# Fitting a nanobody to a Bacillales ADP-ribosyltransferase

How does a binder cover a greasy patch surrounded by charge? On this ADP-ribosyltransferase from Bacillales, strands expose leucine, isoleucine and tyrosine close to aspartate, histidine and lysine. Burying the nonpolar groups is favorable, but stripping water from their polar neighbors is costly unless they find new partners.

Target sequence: MGEHLNRTLEDNNSGKVVTYTSSEGHLTRPDSIGRNAKDEIDLVHDHKHKISDKEHVIHNDSQMRAEREMLEDKSGSHIVTISSDKPDLNGIPPKPRPSGPLGEKSEIYYTDPSSGKVTHKWEGNSRLPGGGRWKKL

Starting nanobody: QVQLVESGGGLVQAGGSLRLSCAASRSDFFFLSMGWYRQAPGKQRELVADIFSSGRTSYADSVKGRFTIARDNAKNTAYLQMNSLKPEDTAVYYCNALPLSYGFKSLWGQGTQVTVSS

In silico complex, binder last:
């Protein structure tokens, strides 16, 4: 296959969607995928929005494990973007946040829901409350 | 709008070195990846090197060991150090960057000429 001249995070919600059934039996369809020059999936992206106080931790669950397994290029990246209607990014612990295992295994970013822009990256640290901190980008 | 501005190209003798820079015009965009492609006359554009926000890099086989890519996320700038240049490295080098946003396509610079004389 020739070179991919325009690399994008391709929207995976309509048309020729890409799905994957993990070795654990979990069927997943990530929000976006990216492919390298060999047409191998090397980027898998999902977005999680948290509302109010109901849930503020994104866990390393079967969906997240399935999405990482979907990477055909083993050097590729599993990317999780997180937003909240009521963030407390400098809180003790931060809100929202990934669980320790998720933050260790995936690239985690905070997205401001009003602008759609990525504003922070999660830096894991087991010595901190909540297992890490949001570093402003 | 965000623009990518390349610099550092030029004419150099074989065995020499050049350092390309690619700076985004705005600091409020986050790029998942930044890198360079090159296109020689009569050839298709090819990936030379890229670097992701994770620090992961990839290189074309023809440049491994001679070129090094790095990025400075605070400045939204990527650098390509090109050592041991050969005449076959002669091409227009295009900066490429992929913003981390739904539906955004990668952005391209206008290109900078690198000419390696024997």
């Amino acid at each position: 296959m020739g070179e991919h001249l325009n690399r994008t995070l391709e929207d995976n919600n309509s048309g020729k969607v890409v799905t994957y059934t993990s070795s654990e039996g979990h069927l997943t369809r990530p929000d976006s995928i990216g492919r390298n020059a060999k047409d191998e999936i090397d980027l898998v992206h999902d977005h999680k929005h948290k509302i109010s106080d109901k849930e503020h931790v994104i866990h390393n669950d079967s969906q997240m494990r399935a999405e990482r397994e979907m990477l055909e290029d083993k050097s590729g990246s599993h990317i999780v973007t997180i937003s909240s209607d009521k963030p407390d990014l400098n809180g003790i612990p931060p809100k929202p946040r990934p669980s320790g295992p998720l933050g260790e295994k995936s690239e985690i970013y905070y997205t401001d829901p009003s602008s759609g822009k990525v504003t922070h990256k999660w830096e894991g640290n087991s010595r901190l409350p909540g297992g890490g901190r949001w570093k402003k980008l | 709008q965000v623009q990518l501005v390349e610099s550092g190209g030029g004419l150099v003798q074989a065995g020499g070195s050049l350092r390309l820079s690619c700076a985004a015009s705005r600091s409020d965009f986050f790029f998942l990846s930044m890198g360079w492609y090159r296109q020689a006359p009569g050839k298709q554009r090819e990936l030379v090197a890229d670097i992701f926000s994770s620090g992961r890099t990839s290189y074309a086989d023809s440049v491994k060991g001679r070129f090094t890519i790095a990025r400075d996320n605070a400045k939204n700038t990527a650098y390509l150090q090109m050592n041991s240049l050969k005449p076959e490295d002669t091409a227009v080098y295009y900066c490429n960057a992929l913003p981390l946003s739904y539906g955004f396509k990668s952005l391209w610079g206008q290109g900078t000429q690198v000419t390696v004389s024997s």

All structures and binding effects here are computed, not measured. Numbering is sequential along each chain and follows no antibody scheme. Each mutant is built from and compared with the incumbent, the best design so far.

## 1. What does L32W/S106D do?

Computed binding goes down sharply. In the incumbent, CDR1 Leu32 rests against target Leu43 and Ile79, and CDR3 Ser106 hydrogen-bonds to the backbone of target Arg7. The mutant cannot be placed reliably. Tryptophan may be too bulky, but either mutation could be responsible.

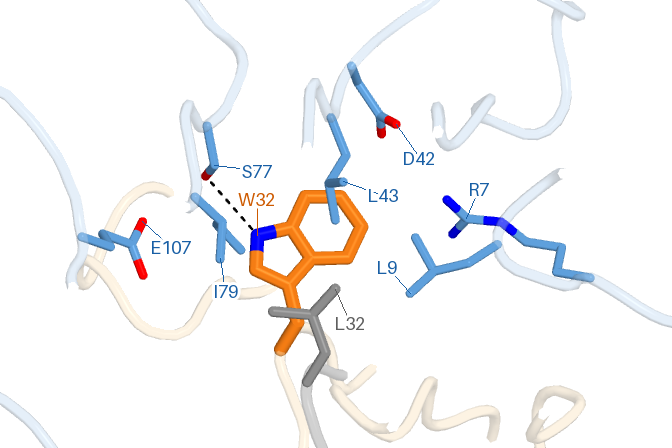
L32W near target Leu43 and Ile79, with the old side chain gray, the new one orange and target residues blue. Throughout, dashed lines are the polar contacts of just the one model drawn; the text counts only contacts that most of the models share.

## 2. How does R56S fare?

Predicted affinity is much lower. CDR2 Arg56 forms a salt bridge with target Asp42 and lies along target Ser75 and Gly76, hydrogen-bonding to the former's backbone. Short, neutral serine probably cannot replace these interactions, and the mutant's position is uncertain.

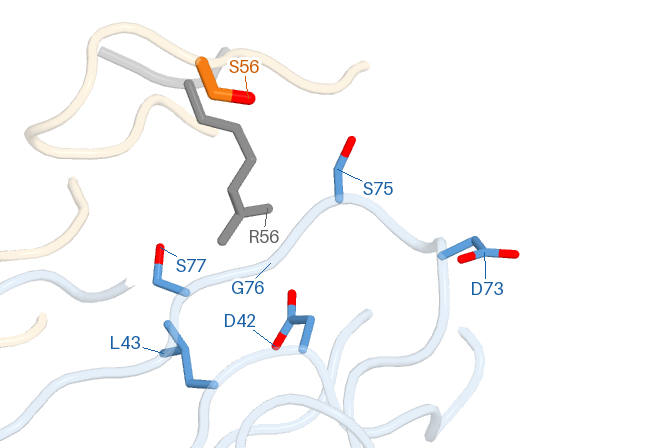
R56S beside target Asp42, Ser75 and Gly76.

## 3. What follows from D28N/L32I/F52G?

The trio is expected to reduce affinity greatly, and no dependable complex emerges. It removes the charge pairing binder Asp28 with target Lys117, reshapes binder Leu32, and deletes the CDR2 ring that meets target Arg7 and Leu43. Their individual costs cannot be separated.

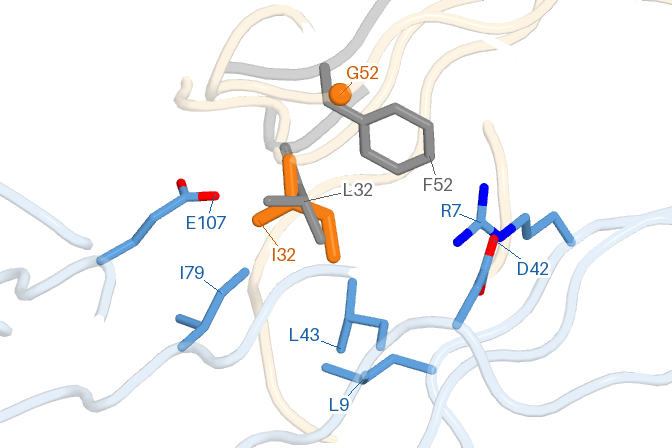
L32I and F52G near target Arg7, Leu43 and Ile79.

## 4. What about S33P/S53T?

Computed binding goes down, and the pose becomes uncertain. CDR1 Ser33 only grazes target Arg7, while CDR2 Ser53 hydrogen-bonds to target Glu107 and Tyr109. Proline might strain the backbone, or threonine's methyl might disturb those bonds.

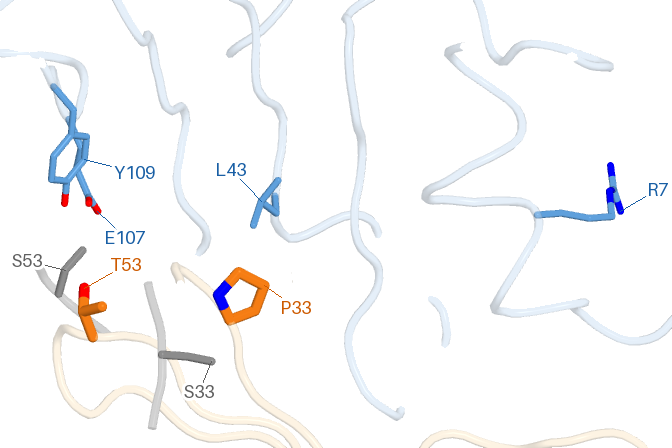
S33P and S53T with target Arg7, Glu107 and Tyr109.

## 5. How does S101G/Y102T compare?

Predicted affinity is higher, and this mutant becomes the incumbent. CDR3 gives up Tyr102's contacts with target Asp31, His45 and His47, while Thr102 makes a backbone-to-backbone hydrogen bond with target Gly116. Binder Phe29 and Phe104 gain packing against target Lys117, though binder Ser53 and Ser106 each lose a hydrogen bond. Glycine's flexibility may let the loop resettle, but neither mutation is tested alone.

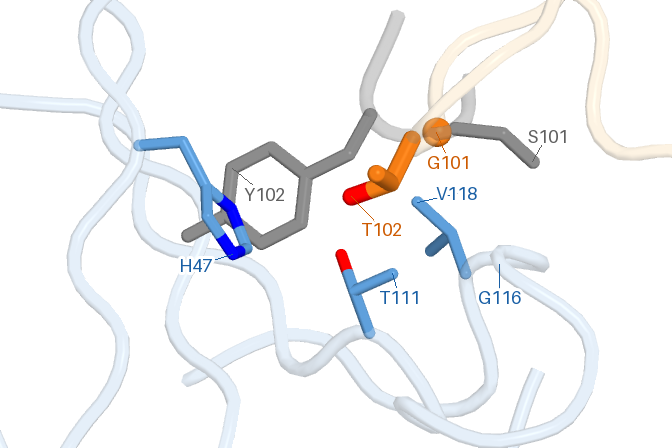
S101G/Y102T near target His47 and Gly116, with the old binder laid onto the new pose.

## 6. What does S33D/L100V/S106G change?

Computed binding falls steeply, leaving no trustworthy pose. CDR3 Leu100 sits among target Ile79, Thr81, Tyr109 and Val118, which shorter valine may struggle to reach. The new charge at binder position 33, or losing Ser106's contact with target Thr8, could also matter.

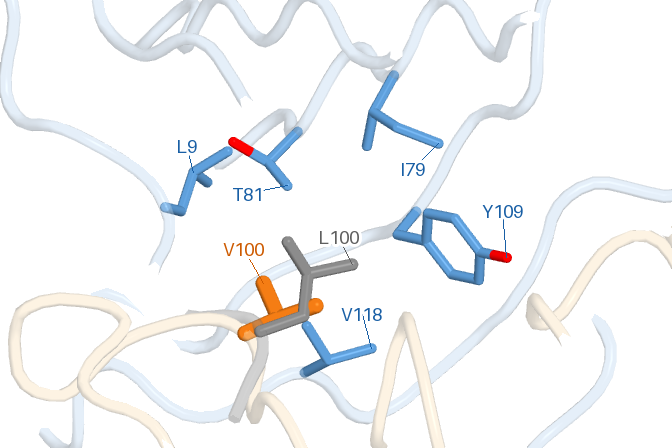
L100V among target Ile79, Thr81, Tyr109 and Val118.

## 7. What happens with S33K?

Predicted affinity is far lower. Binder Ser33 hardly meets target Arg7, so lost contacts explain little. Lysine may crowd the interface or repel that arginine, though the mutant's placement is too uncertain to tell.

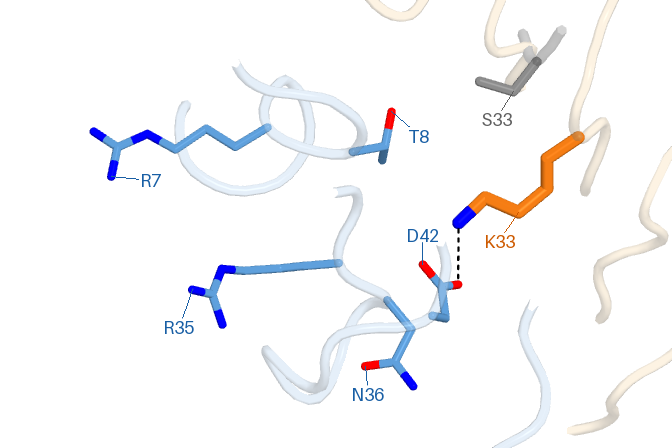
S33K near target Arg7, Arg35 and Asp42.

## 8. How does R56S behave in this incumbent?

Again, computed binding drops sharply, with no reliable pose. Binder Arg56 still pairs with target Asp42 and leans on target Ser75, and the altered CDR3 apparently cannot compensate for its removal.

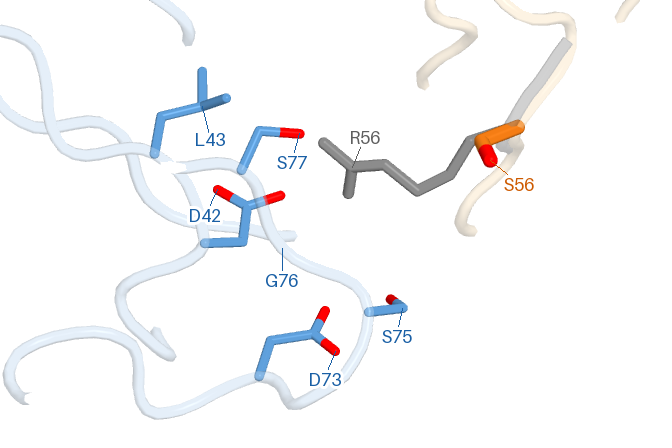
R56S near target Asp42 and Ser75, with the mutant laid onto the earlier design's pose.

## 9. What is the effect of F52Y?

It is expected to reduce affinity. Binder Tyr52 keeps the packing against target Arg7 and Leu43 and adds a hydrogen bond to target Asp42, while binder Ser53 regains its bond to target Tyr109. These contacts do not explain the decline; perhaps burying the hydroxyl costs more than it returns.

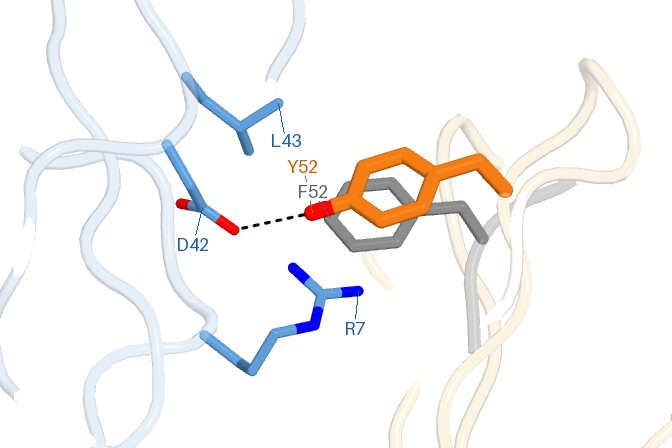
F52Y beside target Arg7, Asp42 and Leu43.

## 10. Where does S53V/G103S/F104L lead?

Computed binding goes up, and all three mutations carry forward. Whereas CDR3 Phe104 lies against target Gly116 and Lys117, Leu104 reaches target Ser32, Leu43 and His45. Binder Val53 and Ser103 make only glancing contact. The binder's Gly101 backbone gains a hydrogen bond to target Thr111, while its Asp50 loses a salt bridge to target Arg7. Better coverage of the strands may explain the gain, but the credit belongs to the set.

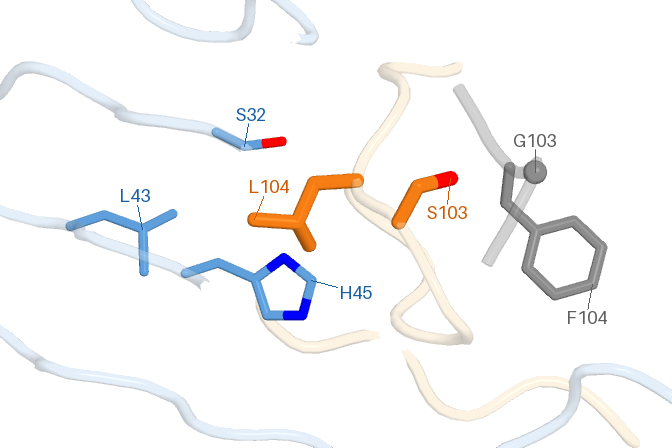
F104L and G103S near target Ser32, Leu43 and His45, with the old binder laid onto the new pose.

## 11. What does S106Q do?

Predicted affinity is much lower. This CDR3 position merely trades a faint contact with target Leu9 for one with target Asn6, which does not account for so large an effect.

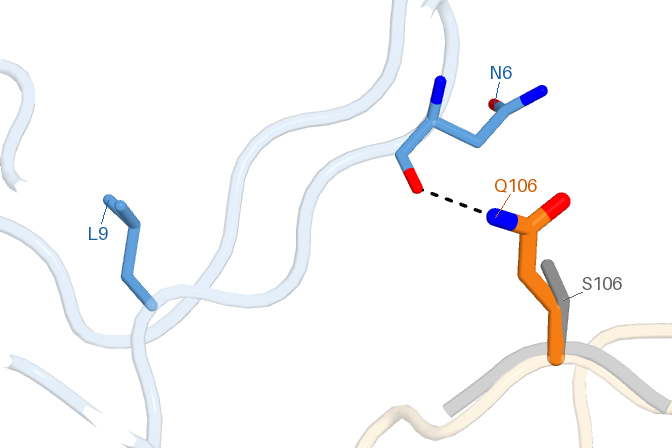
S106Q near target Asn6 and Leu9.

## 12. And F29L/K105R/S106Q?

Computed binding goes far down, and the complex is poorly defined. In the incumbent, Phe29 presses against target Lys117 and Lys105 brushes target Asp11. Since S106Q is already very costly alone, little can be concluded about its companions.

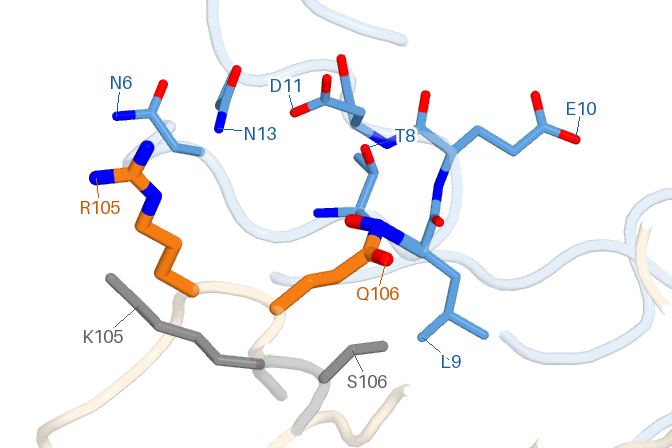
K105R and S106Q near target Asn6, Leu9 and Asp11.

## 13. How does S33K fare now?

It is again expected to reduce affinity greatly, and yields no credible pose. Binder Ser33 now lacks any consistent target contact, suggesting that the trouble is lysine's added size or charge.

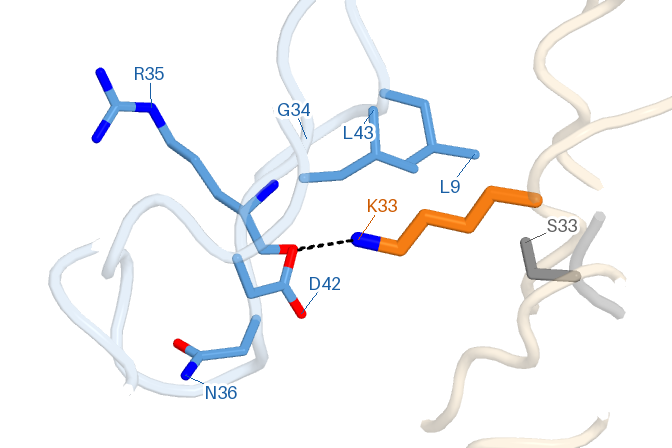
S33K near target Arg35, Asp42 and Leu43.

## 14. What comes of Y59T/L100G/L104F?

Predicted affinity is far lower, with the binding geometry unresolved. Glycine removes the side chain that meets target Ile79, Thr81, Tyr109 and Val118, and phenylalanine replaces the leucine against target Leu43 and His45. These seem likelier causes than losing binder Tyr59, which only skims target Ala37, but none is isolated.

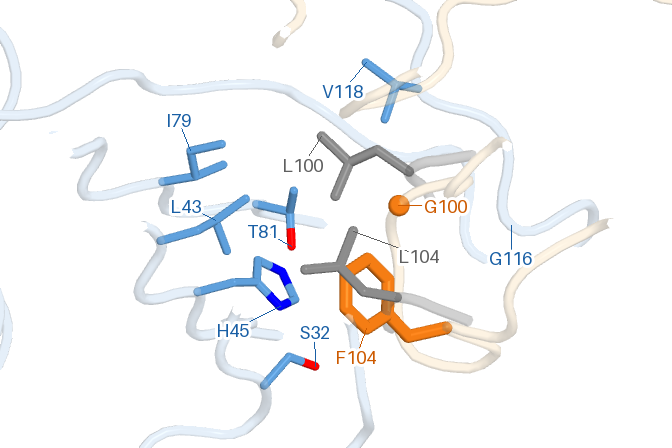
L100G and L104F near target Leu43, His45, Ile79 and Val118.

## 15. What does S33K/S106Q do as a pair?

Computed binding drops steeply, with no settled pose. Neither binder serine makes much target contact, yet each mutation is costly alone and neither rescues the other.

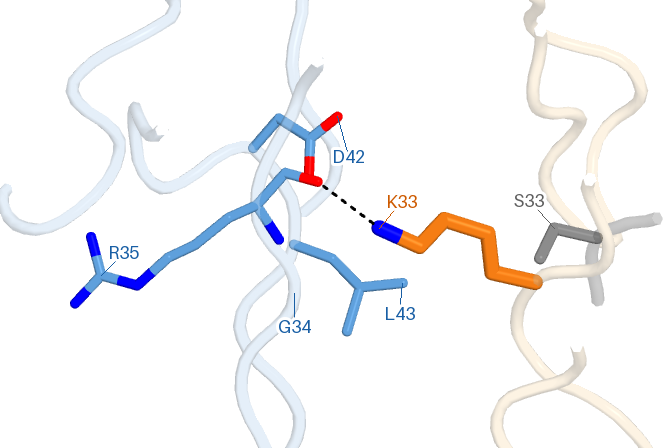
S33K with target Gly34, Arg35, Asp42 and Leu43.

## 16. How does P99I compare?

It is expected to enhance affinity, and the mutant becomes the incumbent. Neither proline nor isoleucine at this CDR3 position consistently touches the target. Binder Thr102 regains its backbone bond with target Gly116, while binder Gly101 loses its bond to target Thr111. The benefit is probably indirect, through the loop's shape.

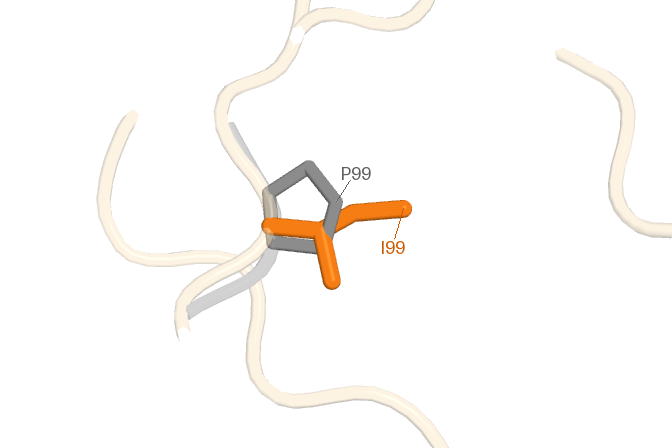
P99I, with no target residue close enough to draw.

## 17. What happens with G101V?

Predicted affinity is much lower. CDR3 Gly101 lightly touches target His45, Thr81, Thr111, Gly116 and Val118, whereas valine packs against Gly116 alone. Although binder Leu98 gains contact with target Leu9, the branched side chain may keep the loop from seating closely.

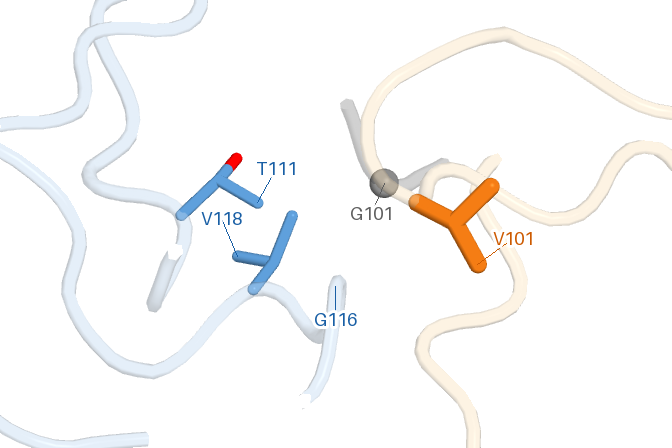
G101V near target Thr111, Gly116 and Val118.

## Which design comes out ahead?

Mutant 16, carrying S53V/P99I/S101G/Y102T/G103S/F104L, has far higher predicted affinity than the start and a confidently modelled interface.

Final sequence: QVQLVESGGGLVQAGGSLRLSCAASRSDFFFLSMGWYRQAPGKQRELVADIFVSGRTSYADSVKGRFTIARDNAKNTAYLQMNSLKPEDTAVYYCNALILGTSLKSLWGQGTQVTVSS

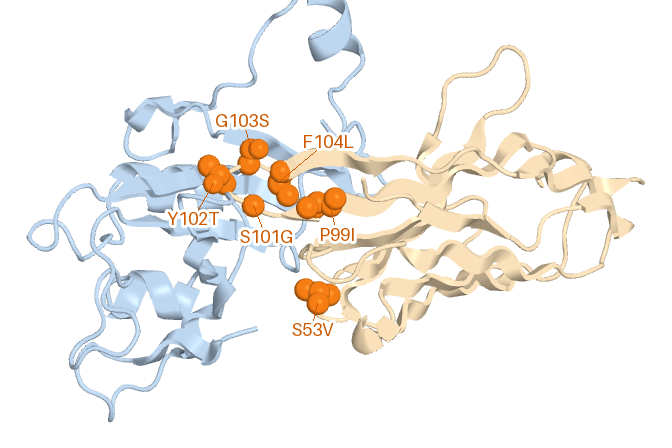
The final complex, with the target pale blue, the binder pale orange and side chains that differ from the start as orange spheres.

## What does this target want from a binder?

The predictions favor a nonpolar center, with binder Phe30, Leu32, Phe52, Leu100 and Leu104 covering the patch around target Leu43, Ile79, Tyr109 and Val118. At the rim, they favor binder Arg56 against target Asp42 and Ser75, the polar anchor best supported by single mutations. Binder Asp28 and Phe29 also meet target Lys117, though neither is tested alone.

In CDR3, they favor isoleucine over proline at 99, glycine at 101, and a threonine at 102 whose backbone pairs with target Gly116. They disfavor lysine at binder position 33, glutamine at 106, valine at 101 and a hydroxyl on Phe52. Small residues with little contact are not necessarily free to grow, and an extra hydrogen bond need not raise predicted affinity.